# Mutating a minibinder against a gammaproteobacterial transporter

The target is a transporter from Gammaproteobacteria, possibly a single domain of it.

Target sequence: MNVSTRNQFKGRATVLHIGQINADVSVDIGGDDQITALITSKSLENLGIQDGVDVYALVKASSVIVMAPDVPLRLSARNQLHGTVVKCQKGAVNSEVVIQLAGGERVTALITNESIDGLGLKEGSEAIAVFKSTSVILGVAV

Starting binder sequence: GEEEEKRAKEIRDLGDEIAEELYEIIKKELDPGASVMEKVLFIMEETEKQLKESVPEKFETLKKLYKEVGFDEEDVINLMMQDVVSIYLSQ

Structure prediction before any mutation:
Amino acid sequence: MNVSTRNQFKGRATVLHIGQINADVSVDIGGDDQITALITSKSLENLGIQDGVDVYALVKASSVIVMAPDVPLRLSARNQLHGTVVKCQKGAVNSEVVIQLAGGERVTALITNESIDGLGLKEGSEAIAVFKSTSVILGVAV
Amino acid sequence: GEEEEKRAKEIRDLGDEIAEELYEIIKKELDPGASVMEKVLFIMEETEKQLKESVPEKFETLKKLYKEVGFDEEDVINLMMQDVVSIYLSQ
């Protein structure tokens, strides 16, 4: 597998809101988890996205922030997916963290070695994968 | 109101212009033997580069317009990535 550094989720789209510039799209990825994308109205039209359309949601591993679940923070308008760490692999500068969601999907984050150490992450830790709605790139299923 | 609609139109028009221009540049570099997914990933990476190298003045203007409605530079880059990917996928 030579394509690195991204998350790919297949799911069913629901258009939540269409604004003058952008549209909010929810992608049901199973396990009671959803990914929210904020895309332009042009992209919504170009892709033919409407309720019930199958889509892929792409998220770069470097765009994923990892948080501990008991941090008392409130985050606005971002994806927050709860799961369990199933892989922590340190590289030279950065580490790969894989978080497994209840529905079986996995979220990969590429974070600094300092961040892993500071969070105390290890296999079995609870963790939250956090990323912006605009970090989600949508494609249609072929 | 009318001012909000005018601002939205400026953003859409400039964003559309940039995305089409970048796609024309990037498509010349797509590997015809690559898979659709490989091409999408290349477009995502290349769009950020080309925003800064090929259309820096338009990119600065677009960033200023988007900032007025609450979007930062990272947001603008990501929205342009989506637009160029969407143009490719709609071919």
């Amino acid at each position: 597998m030579n394509v690195s550094t991204r998350n790919q989720f297949k799911g069913r789209a629901t258009v939540l809101h269409i604004g003058q510039i952008n549209a909010d799209v929810s992608v049901d990825i199973g396990g009671d988890d959803q990914i929210t994308a904020l895309i332009t109205s042009k992209s919504l039209e170009n892709l033919g996205i409407q309720d019930g359309v199958d889509v892929y949601a792409l998220v770069k591993a470097s765009s994923v922030i990892v948080m501990a679940p008991d941090v008392p923070l409130r985050l606005s308008a971002r994806n927050q997916l709860h799961g369990t760490v199933v892989k922590c692999q340190k590289g030279a500068v950065n580490s790969e963290v894989v978080i497994q969601l209840a529905g079986g999907e996995r979220v990969t984050a590429l974070i600094t070695n300092e961040s892993i150490d500071g969070l105390g992450l290890k296999e079995g830790s609870e963790a939250i994968a956090v990323f912006k709605s605009t970090s989600v790139i949508l494609g249609v299923a072929v | 109101g009318e001012e909000e609609e005018k601002r939205a139109k400026e953003i859409r028009d400039l964003g559309d212009e940039i995305a089409e221009e970048l796609y024309e540049i990037i498509k010349k570099e797509l590997d015809p033997g690559a898979s659709v997914m490989e091409k999408v990933l290349f477009i995502m990476e290349e769009t950020e580069k080309q925003l800064k190298e090929s259309v820096p003045e338009k990119f600065e203007t677009l960033k200023k317009l988007y900032k007025e409605v609450g979007f930062d530079e990272e947001d603008v880059i990501n929205l342009m990535m989506q637009d160029v990917v969407s143009i490719y996928l709609s071919q």

All structures and effects on binding described here were computed, not measured.

## D16N, E20L, E74F and Q82V

Combining D16N, E20L, E74F and Q82V greatly reduced predicted binding relative to the starting design, the initial template. In the binder's fourth helix, Q82 had packed against target I39, S43, I137 and L138 and hydrogen-bonded to the L138 backbone. Valine, short and nonpolar, kept only I39 and I137. F74 gave up a salt bridge to target K132, while positions 16 and 20 made little contact before or after. The fourth-helix losses were the likelier causes.

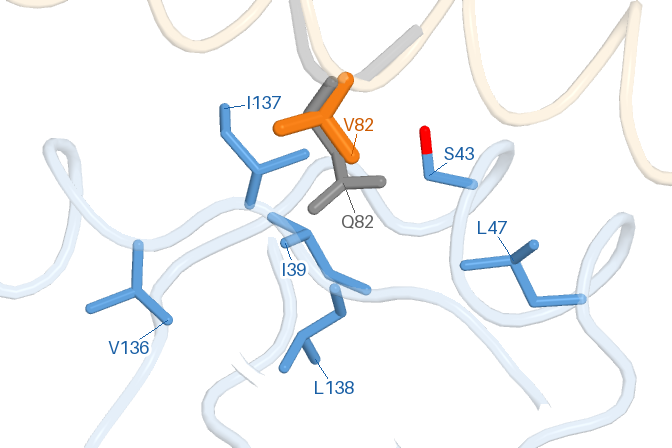
Q82V beside target I39, S43, I137 and L138, with the old side chain gray, the new one orange and target residues blue. The close-ups each come from a single predicted structure, whose polar contacts are dashed; the discussion ignores those that don't recur across predictions.

## D16E, D83T, S86V and S90L

The variant with D16E, D83T, S86V and S90L was predicted to bind far more weakly, and it could not be placed reliably on the target. In the template, D16 only grazed target K42, but D83 hydrogen-bonded to target T40 and S43, S86 hydrogen-bonded to S43, and S90 rested against target N46. Branched, less polar side chains may have suited this polar patch poorly.

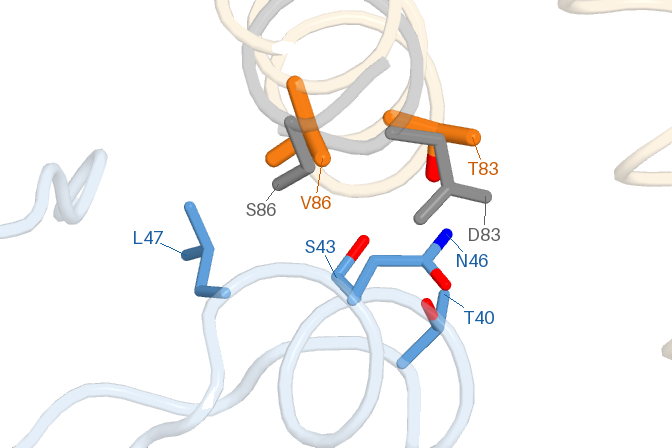
S86V and D83T near target T40, S43, N46 and L47.

## D83Q

D83Q alone left predicted binding essentially unchanged. Glutamine kept the hydrogen bond to target T40, lost the one to S43 and lay against target K42. Binder S86 also switched its hydrogen bond from target S43 to N46. A negative charge at position 83 thus appeared dispensable.

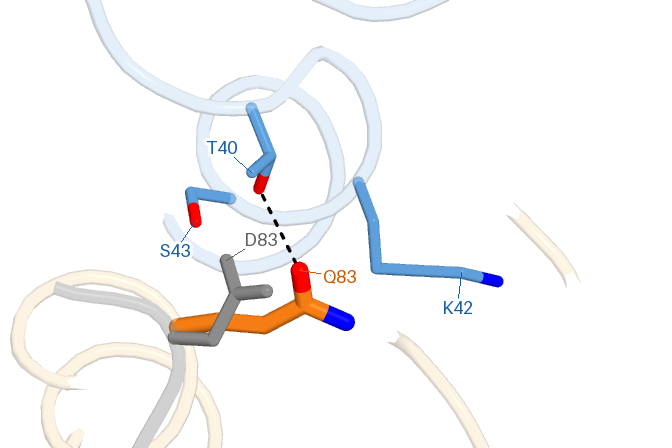
D83Q with target T40, K42 and S43.

## R12H, E20A, V40Q and L79A

With R12H, E20A, V40Q and L79A, predicted affinity decreased. L79, in the fourth helix, had packed against target I39, T40 and T134, whereas alanine scarcely reached T40. H12 retained a hydrogen bond to the target Q20 backbone and added contacts with I21, and binder positions 20 and 40 contributed little contact either way. Removing the leucine's bulk was a plausible cause, though it was not tested separately.

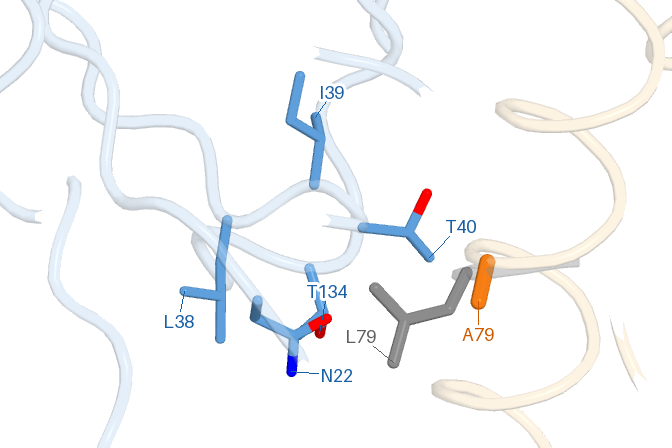
L79A facing target L38, I39, T40 and T134.

## E5S, M37Y and D83K

E5S, M37Y and D83K together made a much poorer predicted binder. S5 gained a hydrogen bond to target Q20, and Y37, in the second helix, packed against target Q8 and L58 as methionine had. K83 still touched target T40 but no longer hydrogen-bonded to it or to S43. That loss, with a positive charge placed near target K42, may have explained the decline.

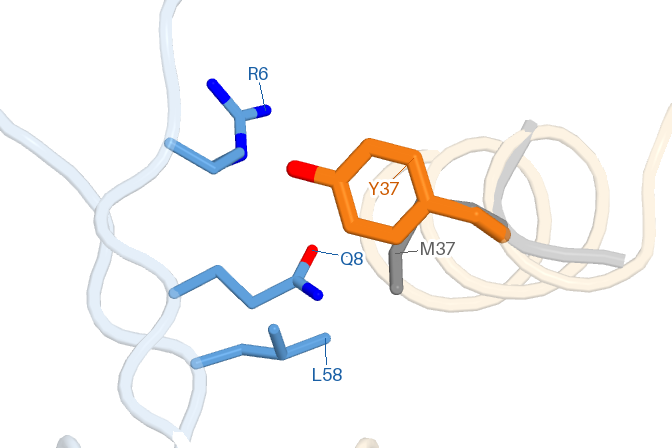
M37Y next to target R6, Q8 and L58.

## I11L

The I11L variant was predicted to bind about as well as the template. Both side chains packed against target I21 from the first helix, suggesting that this hydrophobic contact accepted either shape. Binder M81 gained contacts with target K60 and I137, without evident benefit.

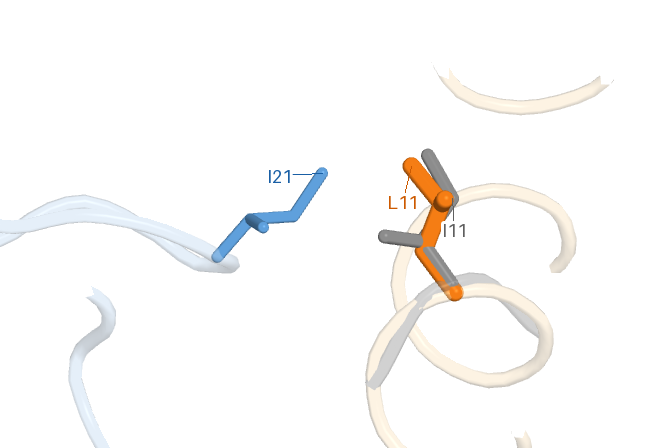
I11L against target I21.

## Q82K

Predicted binding fell sharply with Q82K, and no dependable bound arrangement emerged. The glutamine had sat against target I39 and I137 while bonding to the L138 backbone. Lysine probably brought a charge into a largely hydrophobic site that could not compensate for it. This single mutation marked position 82 as sensitive.

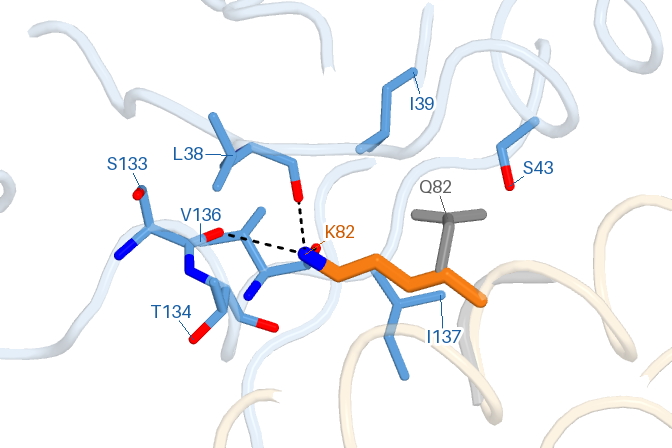
Q82K among target I39, S43, V136 and I137.

## A8T, L41F and E74F

A8T, L41F and E74F had no appreciable net effect on predicted affinity. T8 hydrogen-bonded to target Q20 and kept its contact with I21. F41 reached target R6 and L58, where leucine had made no lasting contact. F74 again lost the salt bridge to target K132, so either that bridge mattered little or the gains offset it.

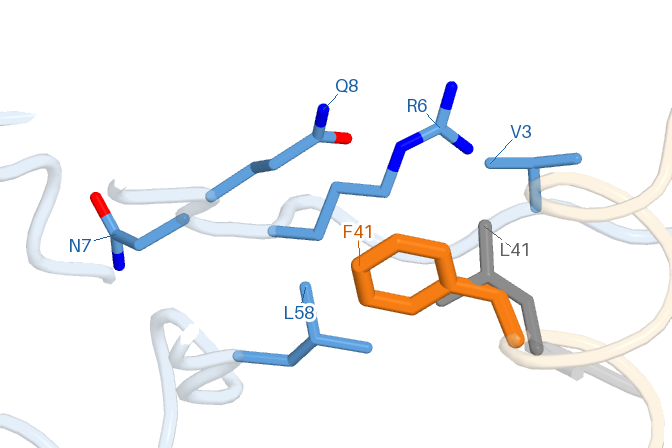
L41F near target R6, Q8 and L58.

## V40I

V40I improved predicted binding and became the template. Both valine and isoleucine at this second-helix position only brushed target L58, so the contacts did not explain the gain. The extra carbon may have helped the binder's own packing.

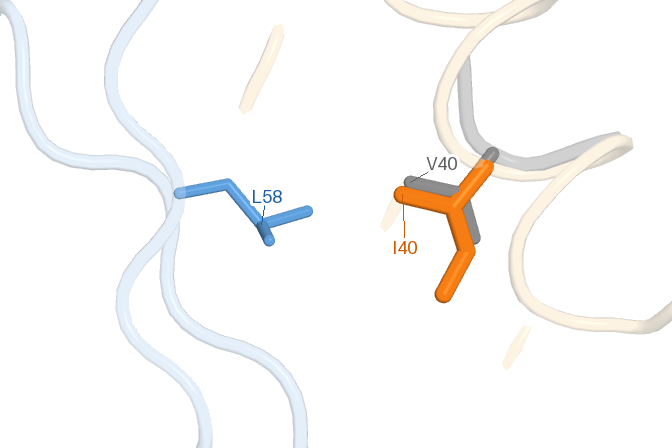
V40I beside target L58.

## E4R, L41D and D83N

A variant carrying E4R, L41D and D83N was predicted to bind worse than the new template. L41 had come to rest against target R6, and aspartate added a salt bridge to it. N83 preserved the hydrogen bonds to target T40 and S43, while position 4 remained marginal to target Q20. The contacts offered no clear reason for the decline, although each mutation altered the binder's charge.

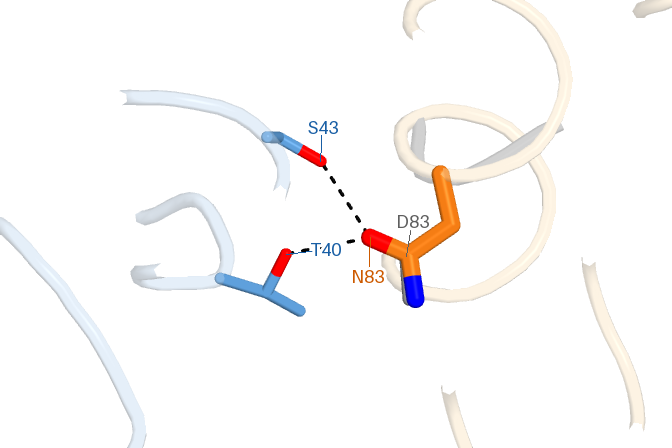
D83N with target T40 and S43.

## F59Y

Predicted binding was unchanged by F59Y. Neither aromatic side chain made a persistent target contact from this position in the third helix, so the added hydroxyl apparently had little to offer the interface.

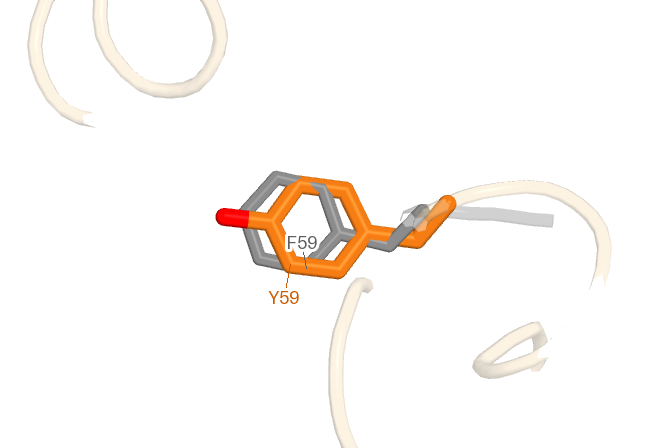
F59Y, with no target residue near enough to be drawn.

## R12K, L41D, F59Y and K64E

Predicted affinity increased with R12K, L41D, F59Y and K64E, and all four were carried into the template. D41 again formed a salt bridge with target R6. Elsewhere, binder E20 paired with target K42, and binder M44 gained packing and a backbone hydrogen bond with target K60. K12 lost arginine's hydrogen bond to the target Q20 backbone, binder A8 and Y66 lost contact with target I21, and positions 59 and 64 stayed off the interface.

Better charge pairing may have helped, but L41D had also appeared in a poorer predicted binder and could not take the credit alone.

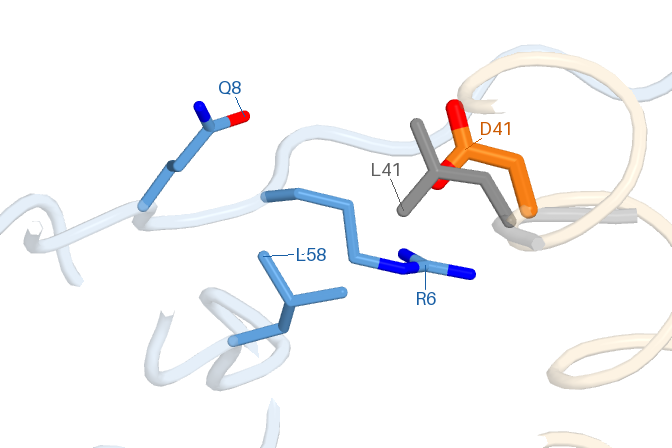
L41D alongside target R6, Q8 and L58.

## Q82N

Q82N gave a predicted binder comparable to the template. Asparagine no longer packed against target I39 or S43, but it kept the I137 contact and the hydrogen bond to the L138 backbone, and its own backbone bonded to S43. Set beside the valine and lysine variants, this suggested that a neutral amide mattered more here than its exact length.

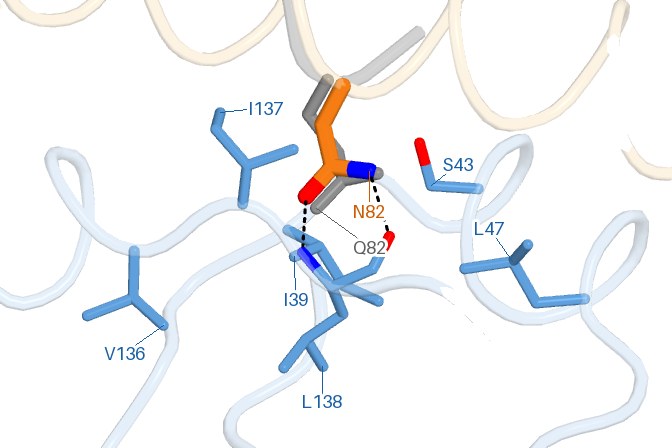
Q82N among target I39, S43, I137 and L138.

## E5I, I11A, E74G and D75G

E5I, I11A, E74G and D75G produced a variant predicted to bind much worse. Position 5 stayed peripheral, and A11 lost contact with target I21. The glycines removed the salt bridges from positions 74 and 75 to target K132, along with the D75 hydrogen bond to target T134. Adjacent glycines may also have loosened the start of the fourth helix. These effects could not be separated.

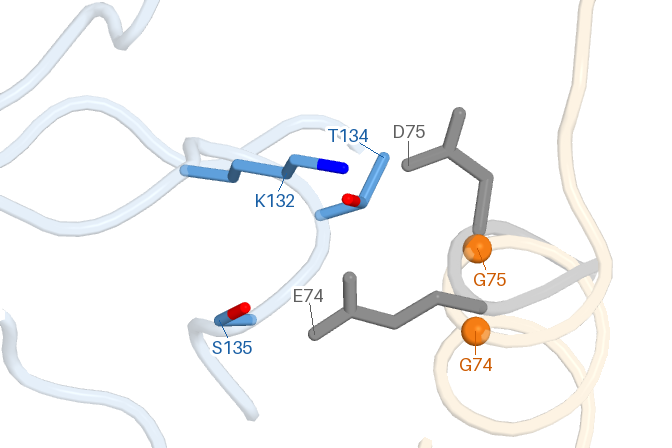
D75G and E74G near target K132, T134 and S135.

## E5Y

With E5Y, predicted affinity stayed about level. Like glutamate, tyrosine only skimmed target Q20, so the larger ring seemed to find nothing useful to pack against at this edge of the interface.

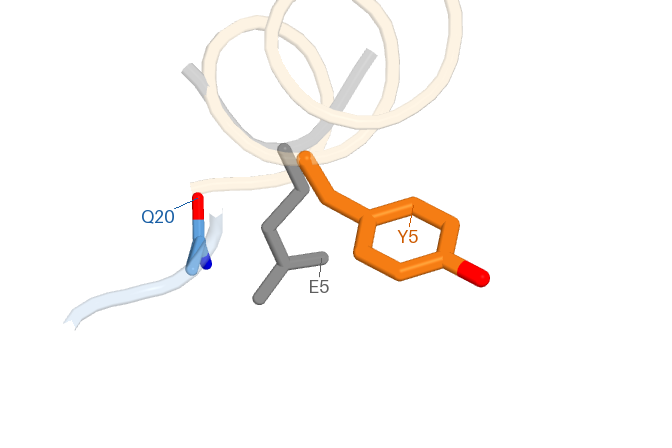
E5Y near target Q20.

## L89A

The L89A variant was predicted to bind more weakly. Leucine, near the end of the fourth helix, had packed against target L47, which alanine hardly reached. The backbone hydrogen bond from binder M44 to target K60 also disappeared. As a lone mutation, this supported a role for hydrophobic bulk at position 89.

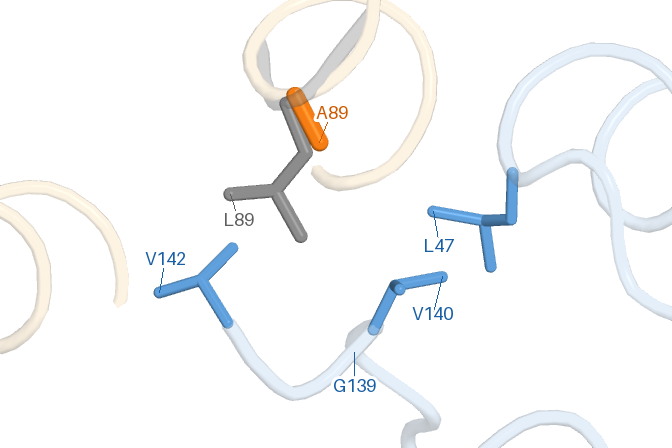
L89A opposite target L47, V140 and V142.

## V69I, E73A and M81I

V69I, E73A and M81I yielded a better predicted binder, which became the template. I69, in the third helix, lightly touched target I21, and binder A8 and Y66 regained their packing against that residue. I81 kept methionine's contact with target I137 but dropped K60, and position 73 made no stable contact in either form. Closer hydrophobic packing around I21 was a possible explanation, though no mutation was tested alone.

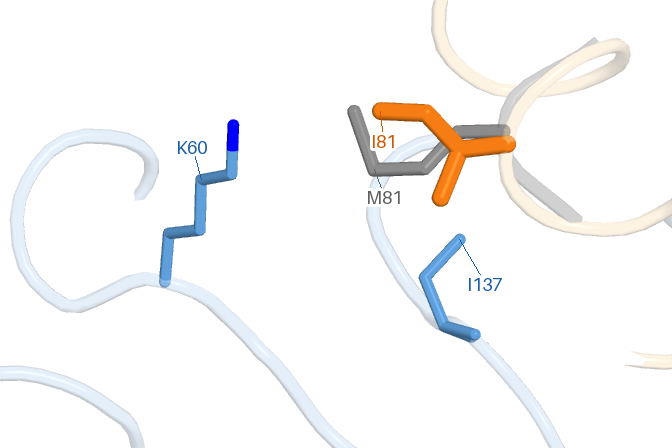
M81I with target K60 and I137.

## A8V, M37E, F71D and I87E

Predicted binding was greatly reduced by A8V, M37E, F71D and I87E. V8 kept alanine's contacts with target Q20 and I21. E37 exchanged packing on target L58 for a salt bridge to R6, and E87 formed one with target K42, which isoleucine had packed against. In the loop before the fourth helix, D71 lost phenylalanine's contact with target L38, and binder E74 also lost its bridge to target K132. The new charge pairs probably could not make up for the lost hydrophobic contacts.

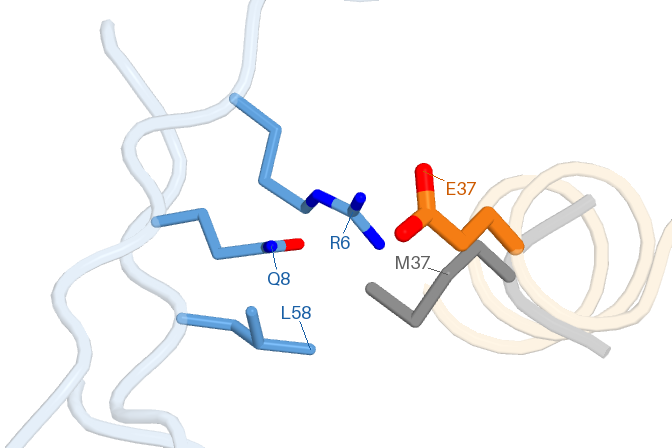
M37E near target R6, Q8 and L58.

## The final design

The best design carried R12K, V40I, L41D, F59Y, K64E, V69I, E73A and M81I. It was predicted to bind far more tightly than the starting design, with a confidently modelled interface.

Final binder sequence: GEEEEKRAKEIKDLGDEIAEELYEIIKKELDPGASVMEKIDFIMEETEKQLKESVPEKYETLKELYKEIGFDAEDVINLMIQDVVSIYLSQ

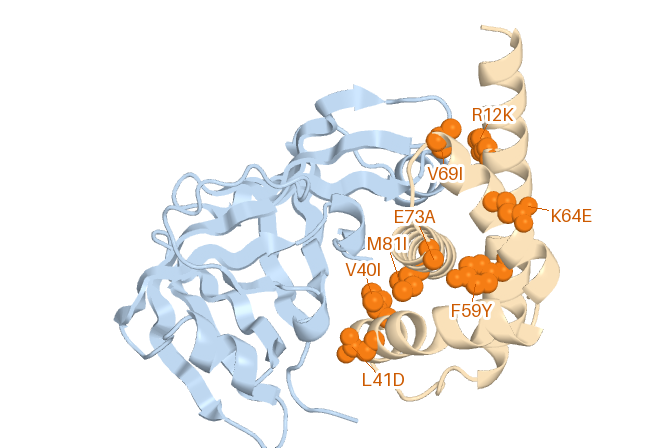
The final complex, with the target pale blue, the binder pale orange and side chains that differ from the start as orange spheres.

## What the predictions favored

The binder's fourth helix carried most of the interface. The clearest preferences, from single mutations, were a neutral amide at position 82, bonded to the target L138 backbone, and a bulky hydrophobic residue at 89 against target L47. Combined mutations also pointed to leucine at 79 against target I39 and T40, hydrogen-bonding residues at 83 and 86 facing target T40, S43 and N46, and aspartate at 75 beside target K132 and T134.

Around that helix, the favored design placed hydrophobic binder residues on hydrophobic target residues: I11 and Y66 on I21, M37 and M44 on L58, F71 on L38, and I81 and V85 on I137. Isoleucine was preferred to valine at binder position 40, despite little direct contact. Binder D41 and E20 paired with target R6 and K42, though their individual value remained uncertain.

The predictions argued against lysine at binder position 82 and alanine at 89. Less directly, they disfavored lysine at 83, glycines at 74 and 75, nonpolar replacements at 86 and 90, and trading hydrophobic packing for extra salt bridges.